# Nanobody mutations against an Enterobacterales RNase A-like domain-containing protein

The target was an RNase A-like domain-containing protein from Enterobacterales.

Target sequence: MEHESGGLGHTISRHVGQTPRQLLERLSNPRAPSRASSFMSLRQAELVISEVLSVKKNQLESALKYMNSGERMRLDHRFNAPIGIYIDKGSDVVKKAYAVRLILQARKHGDKIYYIVTAFPVP

Starting nanobody, numbered sequentially along the chain: QVQLVESGGGLVQAGGSLRLSCAASGIDFEISAMAWYRQDPGKQRALVARIYVLGSTEYDDSVKGRFTISRDNAKNTVHLQMNSLKPEDTAVYYCNANNKIRGKDYWGQGTQVTVSS

A model of the two together, with the target as the first chain:
């Protein structure tokens, strides 16, 4: 099952259309992650995610065979052109991201259904 | 309306190279995944290589390292560079376009590739 089309924007909203200022704001929290990143738009995120799921289909299907409901998996994929921006914690330099990380969760045992927990650009 | 026109097939000695080209018209090329399939007599078409909208590629294991798929969105063309050809690469090769919005496959008429030993 593919992710819900109307729900993706809510699922990854912290990683869509964020300005450098918004990313820096996120990094100012003492508990912030080591990096904050964003796709340039929801349309870009949808194209990127769709392409990753297509390219990694066999890997995903194989992994889902052996996953219990609620288990998570990670898919990473690199592109030849930038697909977003990121800022490292402690820096104000905006960098281009060429890769994406998807976190997927198996939904039900035996049904091989999953959903996207989050997706975001990475270096 | 949709036309996919292949060219570049032919007869080549083993170890040689060919470059297949496919010119596409009547589709929104920029949102279409493009692929090359092959067909052996009496068998169904099999994927050889695919290139997605954002440039990701996939290859059948038998051609990895020897074949390279590429696309030129400005010219609405897709290419298959076929190096180190083997007799088992002999087949009819088809250009394929898949538009994710419509979910429909479009096919060219095919071009014969024959590799002699």
């Amino acid at each position: 099952m593919e992710h819900e089309s109307g729900g993706l924007g809510h699922t990854i909203s912290r990683h869509v259309g964020q300005t450098p200022r918004q990313l820096l704001e996120r990094l100012s929290n003492p508990r912030a992650p080591s990096r904050a990143s964003s796709f340039m738009s929801l349309r870009q995120a949808e194209l990127v995610i769709s392409e990753v799921l297509s390219v990694k289909k066999n890997q995903l299907e194989s992994a889902l065979k052996y996953m219990n409901s609620g288990e998570r998996m990670r898919l990473d994929h690199r592109f030849n052109a930038p697909i977003g921006i990121y800022i490292d914690k402690g820096s104000d330099v905006v960098k281009k991201a060429y890769a994406v990380r998807l976190i997927l969760q198996a939904r039900k045992h035996g049904d091989k259904i999953y959903y996207i927990v989050t997706a975001f650009p990475v270096p | 309306q949709v036309q996919l026109v292949e060219s570049g097939g032919g007869l080549v000695q083993a170890g040689g190279s060919l470059r297949l080209s496919c010119a596409a018209s009547g589709i929104d090329f920029e949102i279409s995944a493009m692929a090359w399939y092959r067909q052996d007599p009496g068998k169904q078409r099999a994927l050889v290589a695919r290139i997605y909208v954002l440039g990701s590629t996939e290859y059948d294991d038998s051609v990895k390292g020897r074949f390279t798929i590429s696309r030129d969105n400005a010219k609405n063309t897709v290419h298959l560079q076929m190096n180190s050809l083997k007799p088992e690469d002999t087949a009819v090769y088809y250009c394929n376009a898949n538009n994710k919005i419509r979910g429909k496959d479009y096919w060219g008429q095919g071009t014969q590739v024959t590799v002699s030993s």

Every structure and outcome here came from computation, and none was measured.

## Tyr52→Asn/Gly55→Ala/Ser56→Asn

With Tyr52→Asn/Gly55→Ala/Ser56→Asn in CDR2, the binder's predicted engagement with the target was impaired. Tyr52 had rested against Glu51, Ser54 and Val55 on a target helix, which the smaller Asn only grazed. Ala55 lost glycine's backbone hydrogen bond to Glu51. Ser56 had bonded to Glu51 through both backbone and side chain, and to the target's His77, while Asn kept only a side-chain bond to Glu51. The binder also shifted its pose, and the starting sequence remained the working design.

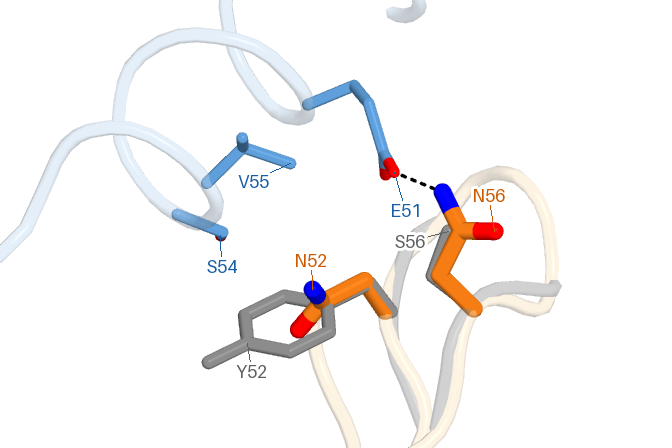
Ser56→Asn and Tyr52→Asn (old side chains gray, new orange) by target Glu51, Ser54 and Val55 (blue), with the old binder laid onto the new pose. Only one of the repeated predictions is pictured each time, with dashes for its possible hydrogen bonds; only those that persist from model to model count as bonds in the text.

## Glu30→Ser/Val53→Arg/Ile101→Glu

Variant Glu30→Ser/Val53→Arg/Ile101→Glu was predicted to be affinity-enhancing. In CDR2, Arg53 gave up valine's backbone hydrogen bond to the target's Glu51 but lay against Leu47. Arginine's long hydrocarbon stem suits a leucine neighbor, although its charge came close to the target's equally positive Arg43. Positions 30 (CDR1) and 101 (CDR3) had no lasting contacts before or after. No single mutation could be credited, and all three entered the working design.

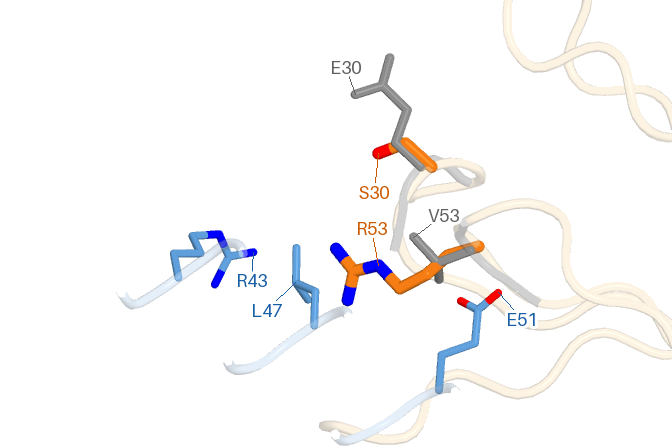
Val53→Arg and Glu30→Ser, with target Arg43, Leu47 and Glu51.

## Asn98→Tyr/Asp105→Ala

Once the binder acquired Asn98→Tyr/Asp105→Ala, the modelled complex was more stable. These CDR3 mutations added an aromatic ring and removed a negative charge, but neither position consistently touched the target in either form. The contacts therefore did not explain the gain, though an effect on loop shape was possible. Both were carried forward.

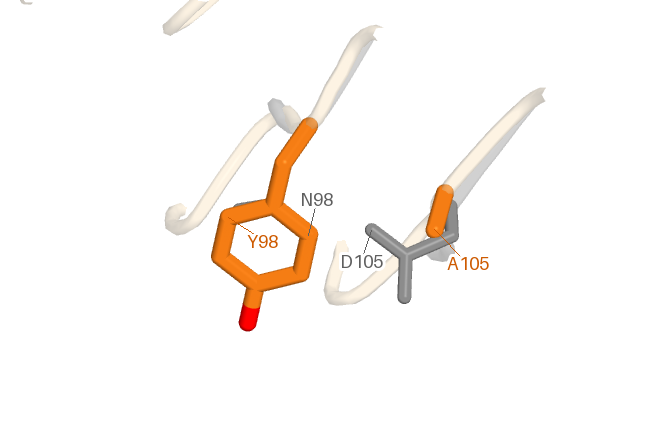
Asn98→Tyr and Asp105→Ala, with no target residue near enough to draw.

## Tyr52→Gln/Gly55→Pro

Against the working design, the Tyr52→Gln/Gly55→Pro variant was predicted to bind far more weakly. It could not be placed reliably on the target, so its contacts were unknown. Gln lacks the broad ring that had covered the target's Glu51, Ser54 and Val55. Proline restricts the backbone and has no amide hydrogen, making it a poor substitute for a glycine whose backbone bonded to Glu51. Neither was kept.

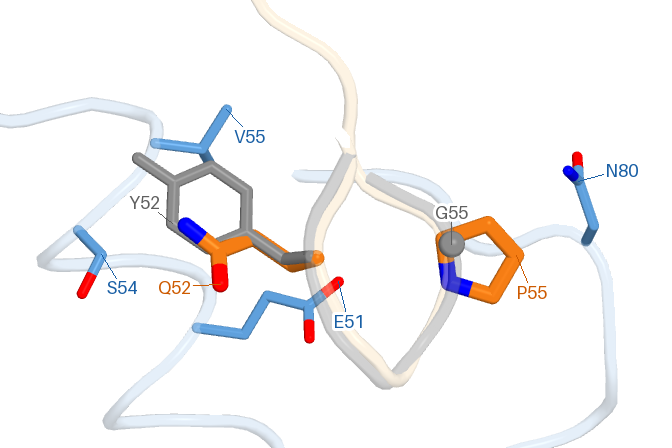
Tyr52→Gln and Gly55→Pro laid onto the earlier pose, by target Glu51, Ser54, Val55 and Asn80.

## Tyr52→Ile/Leu54→His/Thr57→Met

For Tyr52→Ile/Leu54→His/Thr57→Met, computed binding was much lower, and no dependable binding geometry emerged. The binder's Leu54 had nestled among the target's Leu47, Val48, Glu51 and Phe79, with its backbone bonded to Glu51. A polar histidine probably suited that largely hydrophobic patch poorly. The variant also lost the Tyr52 ring, while Thr57 had only brushed the target's Val55. The working design stayed as it was.

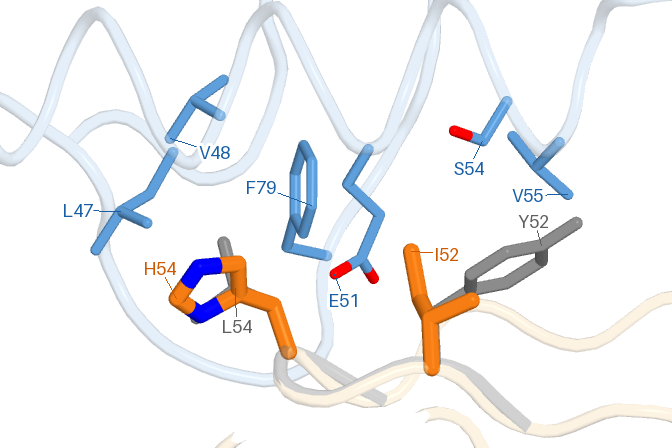
Tyr52→Ile and Leu54→His on the earlier pose, with target Leu47, Val48, Glu51, Ser54, Val55 and Phe79.

## Gly55→Gln/Ser56→Gln/Glu101→Arg

When the binder took on Gly55→Gln/Ser56→Gln/Glu101→Arg, its predicted engagement was severely impaired, and its position became uncertain. In the working design, Gly55 and Ser56 held the target's Glu51, and Ser56 also bonded to His77 and sat against Val55. Two long glutamines may have crowded this close approach. Glu101 by now formed a salt bridge with the target's Arg43, which another arginine could not make. All three were dropped.

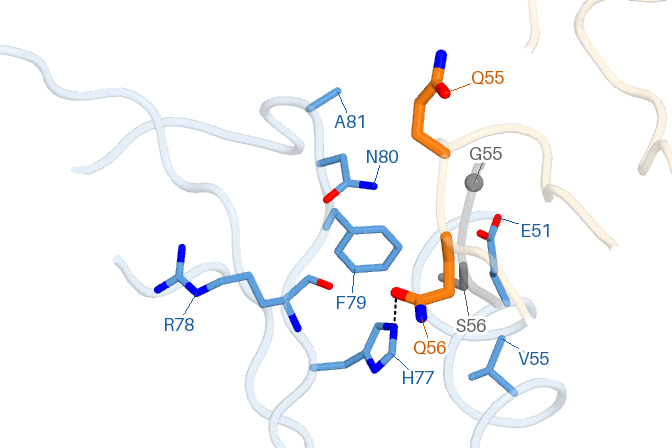
Ser56→Gln and Gly55→Gln, with target Glu51, Val55 and the stretch from His77 to Ala81.

## Arg53→Gln/Leu54→Asn

Variant Arg53→Gln/Leu54→Asn came out as strongly affinity-lowering in the prediction, with no convincing placement, and was discarded. Gln53 removed the positive charge near the target's Arg43, but also shortened the side chain that had leaned on Leu47. Asn54 is close to leucine in size, yet offers a polar amide to the target's Leu47, Val48 and Phe79. Any relief from repulsion was apparently outweighed, perhaps by lost hydrophobic contact.

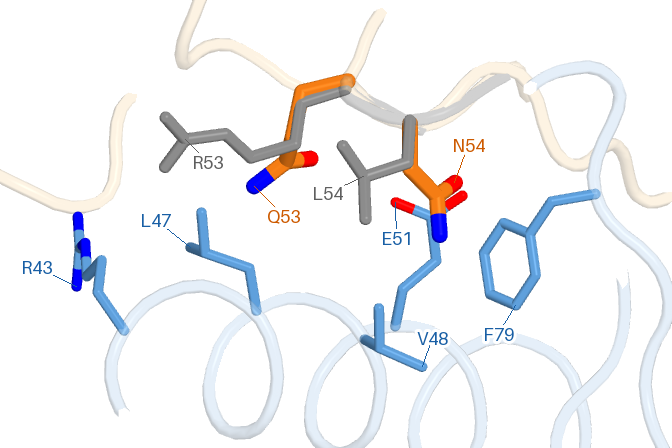
Leu54→Asn and Arg53→Gln on the earlier pose, near target Arg43, Leu47, Val48, Glu51 and Phe79.

## Glu58→Gln/Glu101→Asp

With Glu58→Gln/Glu101→Asp, the modelled complex was about as stable as before. Glu58 in CDR2 had only skimmed the target's Ser54 and Val55, whereas Gln settled against Val55 and hydrogen-bonded to its backbone. Unlike a carboxylate, an amide can donate such a bond. Meanwhile, the shorter Asp101 lost the salt bridge to the target's Arg43. The two effects may have cancelled, or both may have been small. Neither mutation was adopted.

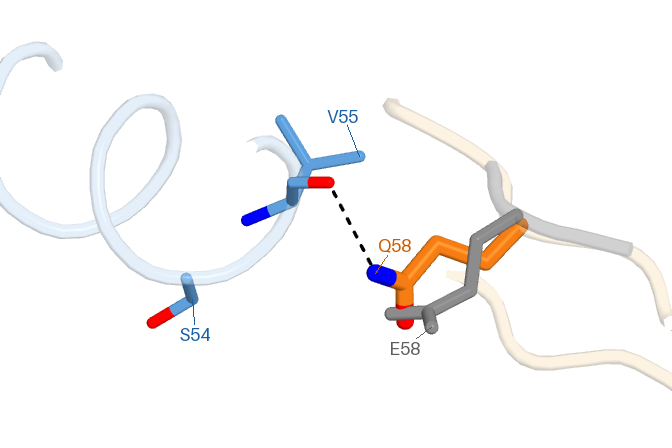
Glu58→Gln beside target Ser54 and Val55.

## Tyr52→Met/Leu54→Val

The Tyr52→Met/Leu54→Val variant was expected to bind much more weakly than the working design, and it found no reliable pose. Both replacements were hydrophobic, so that property alone seemed insufficient. Flexible Met lacks the flat face that tyrosine had laid on the target helix, and the shorter Val may have fallen short of the target's Val48 and Phe79. The pair was set aside.

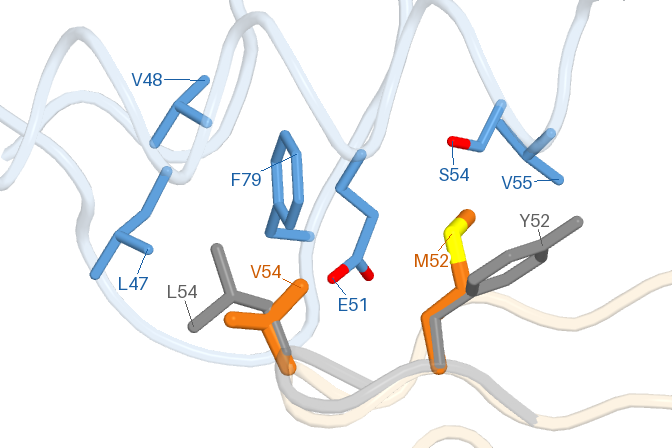
Leu54→Val and Tyr52→Met on the earlier pose, with target Leu47, Val48, Glu51, Ser54, Val55 and Phe79.

## Tyr52→Gln/Leu54→Tyr/Ser56→Ala

For Tyr52→Gln/Leu54→Tyr/Ser56→Ala, predicted binding fell steeply, leaving no trustworthy model of the complex. Ala56 is small but lacks the hydroxyl that had bonded to the target's Glu51 and His77. Gln52 removed the ring from the helix, and Tyr54 may have been too bulky for leucine's niche. Any of these could have contributed, and none was retained.

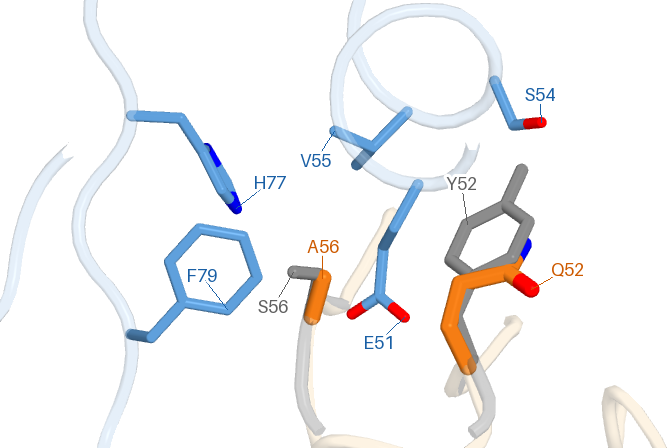
Tyr52→Gln and Ser56→Ala on the earlier pose, by target Glu51, Ser54, Val55, His77 and Phe79.

## Tyr52→Asn/Gly55→Lys

Given Tyr52→Asn/Gly55→Lys, the binder's computed engagement was greatly impaired, and its docking was unresolved. A lysine near the target's acidic Glu51 might look attractive, but Gly55 had bonded to that residue through its backbone. Glycine allows turns that other residues adopt poorly, so a side chain may have distorted the loop. Asn52 also offered the helix much less surface. The working design was unchanged.

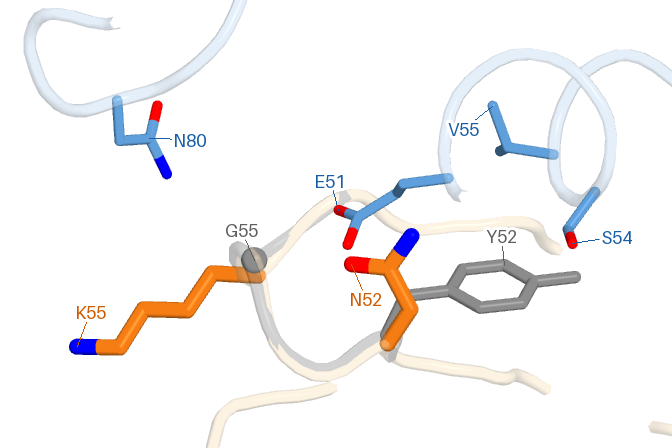
Tyr52→Asn and Gly55→Lys on the earlier pose, with target Glu51, Ser54, Val55 and Asn80.

## Tyr52→Glu/Thr57→Lys

Variant Tyr52→Glu/Thr57→Lys was modelled as sharply affinity-lowering, without a credible binding mode, and went no further. Glu52 put a negative charge where the ring had lain against the target's Glu51, inviting repulsion. Lys57 added a charge where threonine had lightly touched the target's hydrophobic Val55. The more extensive contact at position 52 made it the likelier cause, though this was not isolated.

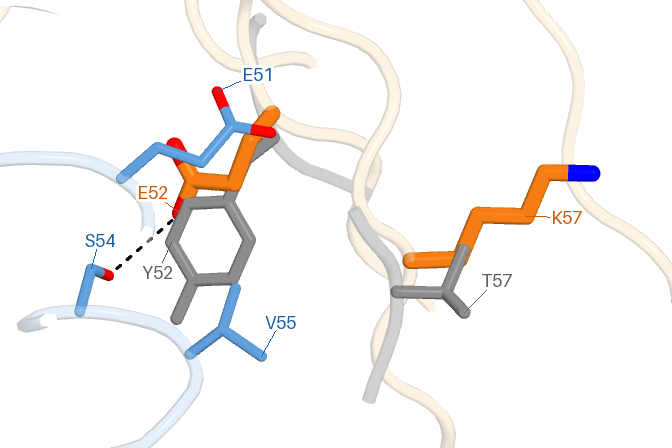
Tyr52→Glu and Thr57→Lys, with target Glu51, Ser54 and Val55.

## Ile31→Thr/Thr57→Leu

After the binder acquired Ile31→Thr/Thr57→Leu, the predicted complex was more stable. Position 31 in CDR1 made no regular contact either way. Leu57 was a reasonable chemical match for the target's Val55 but, like threonine, only grazed it. Elsewhere, Lys100 in CDR3 regained a hydrogen bond to the target's Ser54 that the starting design had also made. The benefit may therefore have been indirect. Both mutations joined the working design.

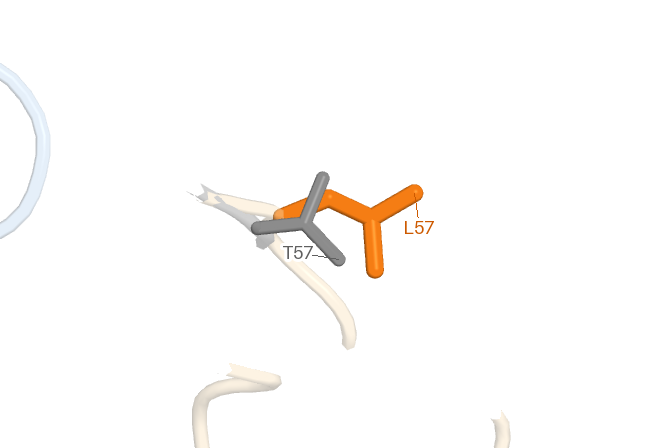
Thr57→Leu, with no target residue close enough to be shown.

## Leu54→Ser/Glu101→Tyr

Compared with the working design, the Leu54→Ser/Glu101→Tyr variant was predicted to bind far less tightly and could not be docked with confidence. A small, polar serine would leave the patch around the target's Leu47, Val48 and Phe79 largely uncovered. Neutral Tyr101 could not form the salt bridge to Arg43. Since the Glu58→Gln/Glu101→Asp variant had tolerated losing that bridge, the missing leucine was the stronger suspect. Both were rejected.

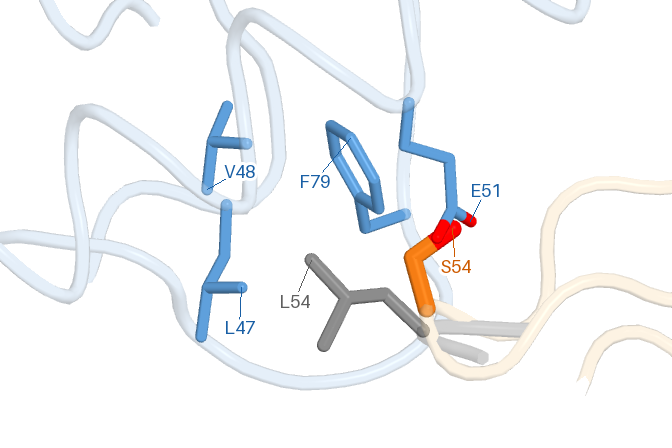
Leu54→Ser on the earlier pose, among target Leu47, Val48, Glu51 and Phe79.

## Leu54→His/Ser56→His/Lys100→Ile

For Leu54→His/Ser56→His/Lys100→Ile, expected binding was far lower, and no clear pose was found. His54 brought polarity to the hydrophobic patch, and His56 put a ring where a compact serine had fitted beside the target's Glu51 and His77. Lys100 had been hydrogen-bonding to the target's Ser50 and Ser54, which an isoleucine side chain cannot do. The effects could not be separated, and the variant was dropped.

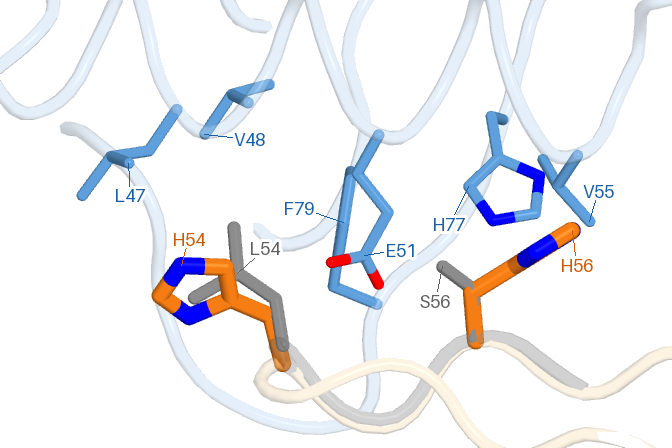
Leu54→His and Ser56→His on the earlier pose, with target Leu47, Val48, Glu51, Val55, His77 and Phe79.

## Tyr52→Asn/Gly55→Tyr/Lys100→Leu

With Tyr52→Asn/Gly55→Tyr/Lys100→Leu, modelled engagement was badly impaired, and the binder's placement was unreliable. A tyrosine at 55 evidently did not make up for the one removed at 52, and may have disturbed the backbone bond to the target's Glu51. Leu100 had no polar group to offer the target's Ser50 and Ser54. None of these was carried forward.

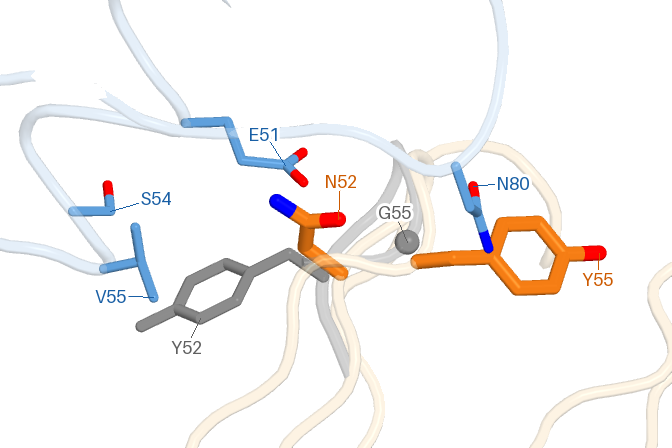
Tyr52→Asn and Gly55→Tyr on the earlier pose, near target Glu51, Ser54, Val55 and Asn80.

## Tyr52→Ile/Leu54→Ile

Variant Tyr52→Ile/Leu54→Ile was computed to be strongly affinity-lowering, with no well-defined complex. Isoleucine has leucine's size but branches nearer the backbone, which could alter both the fit against the target's Leu47, Val48 and Phe79 and the bond to Glu51. Because the Tyr52 ring went too, this did not show that Ile54 alone was harmful. The working design stood.

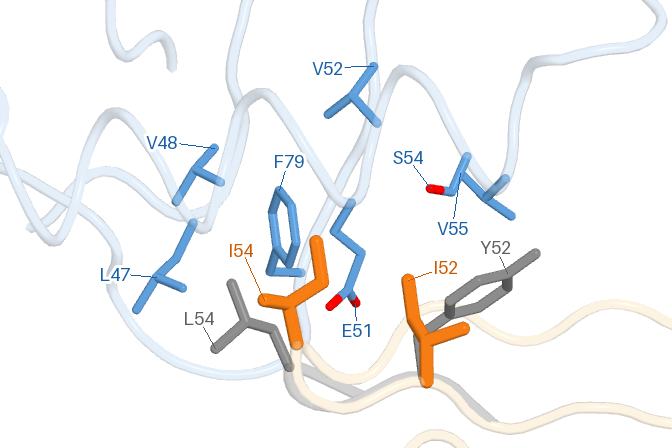
Leu54→Ile and Tyr52→Ile on the earlier pose, with target Leu47, Val48, Glu51, Val52, Ser54, Val55 and Phe79.

## Leu54→Trp/Glu101→Asp

Once the binder carried Leu54→Trp/Glu101→Asp, the predicted complex was much less stable, and its geometry was in doubt. Asp101 had already cost the bridge to the target's Arg43 with little net effect when paired with Gln58, so suspicion fell mainly on Trp54. Its large, rigid ring probably fitted poorly into leucine's place between the target helix and Phe79. Neither mutation was kept.

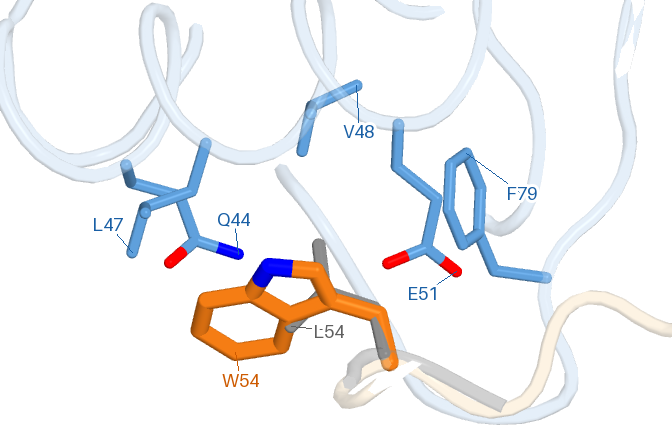
Leu54→Trp on the earlier pose, with target Gln44, Leu47, Val48, Glu51 and Phe79.

## The final design and what the target wants

The best design carried Glu30→Ser/Ile31→Thr/Val53→Arg/Thr57→Leu/Asn98→Tyr/Ile101→Glu/Asp105→Ala. It was predicted to bind far better than the start, although confidence in its interface was only moderate.

Final sequence: QVQLVESGGGLVQAGGSLRLSCAASGIDFSTSAMAWYRQDPGKQRALVARIYRLGSLEYDDSVKGRFTISRDNAKNTVHLQMNSLKPEDTAVYYCNAYNKERGKAYWGQGTQVTVSS

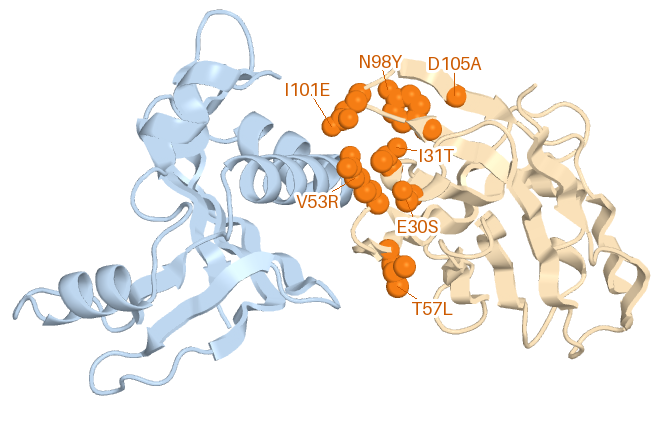
The whole final complex, with the target pale blue, the binder pale orange and the side chains that differ from the start as orange spheres.

The predictions favored preserving the CDR2 loop around the target's Glu51. That meant a broad aromatic Tyr52 on the helix, a medium-sized hydrophobic Leu54 against the target's Leu47, Val48 and Phe79, a glycine at 55, and a small hydroxyl-bearing Ser56 bonding to Glu51 and His77. The backbone at binder positions 54 to 56 also held Glu51, so loop shape probably mattered alongside side-chain chemistry. Every variant that altered position 52, 54, 55 or 56 fared worse, though each carried several mutations.

Around that core, the favored design had a long Arg53 against the target's Leu47, a hydrogen-bond donor in Lys100 for Ser50 and Ser54, and an acidic Glu101 long enough to reach Arg43, although that bridge appeared dispensable in one variant. The predictions argued against removing the ring at 52, changing the size or polarity of 54, adding a side chain at 55, or enlarging 56 or stripping its hydroxyl. The predicted gains all came from mutations around this core, most at positions with little or no direct target contact.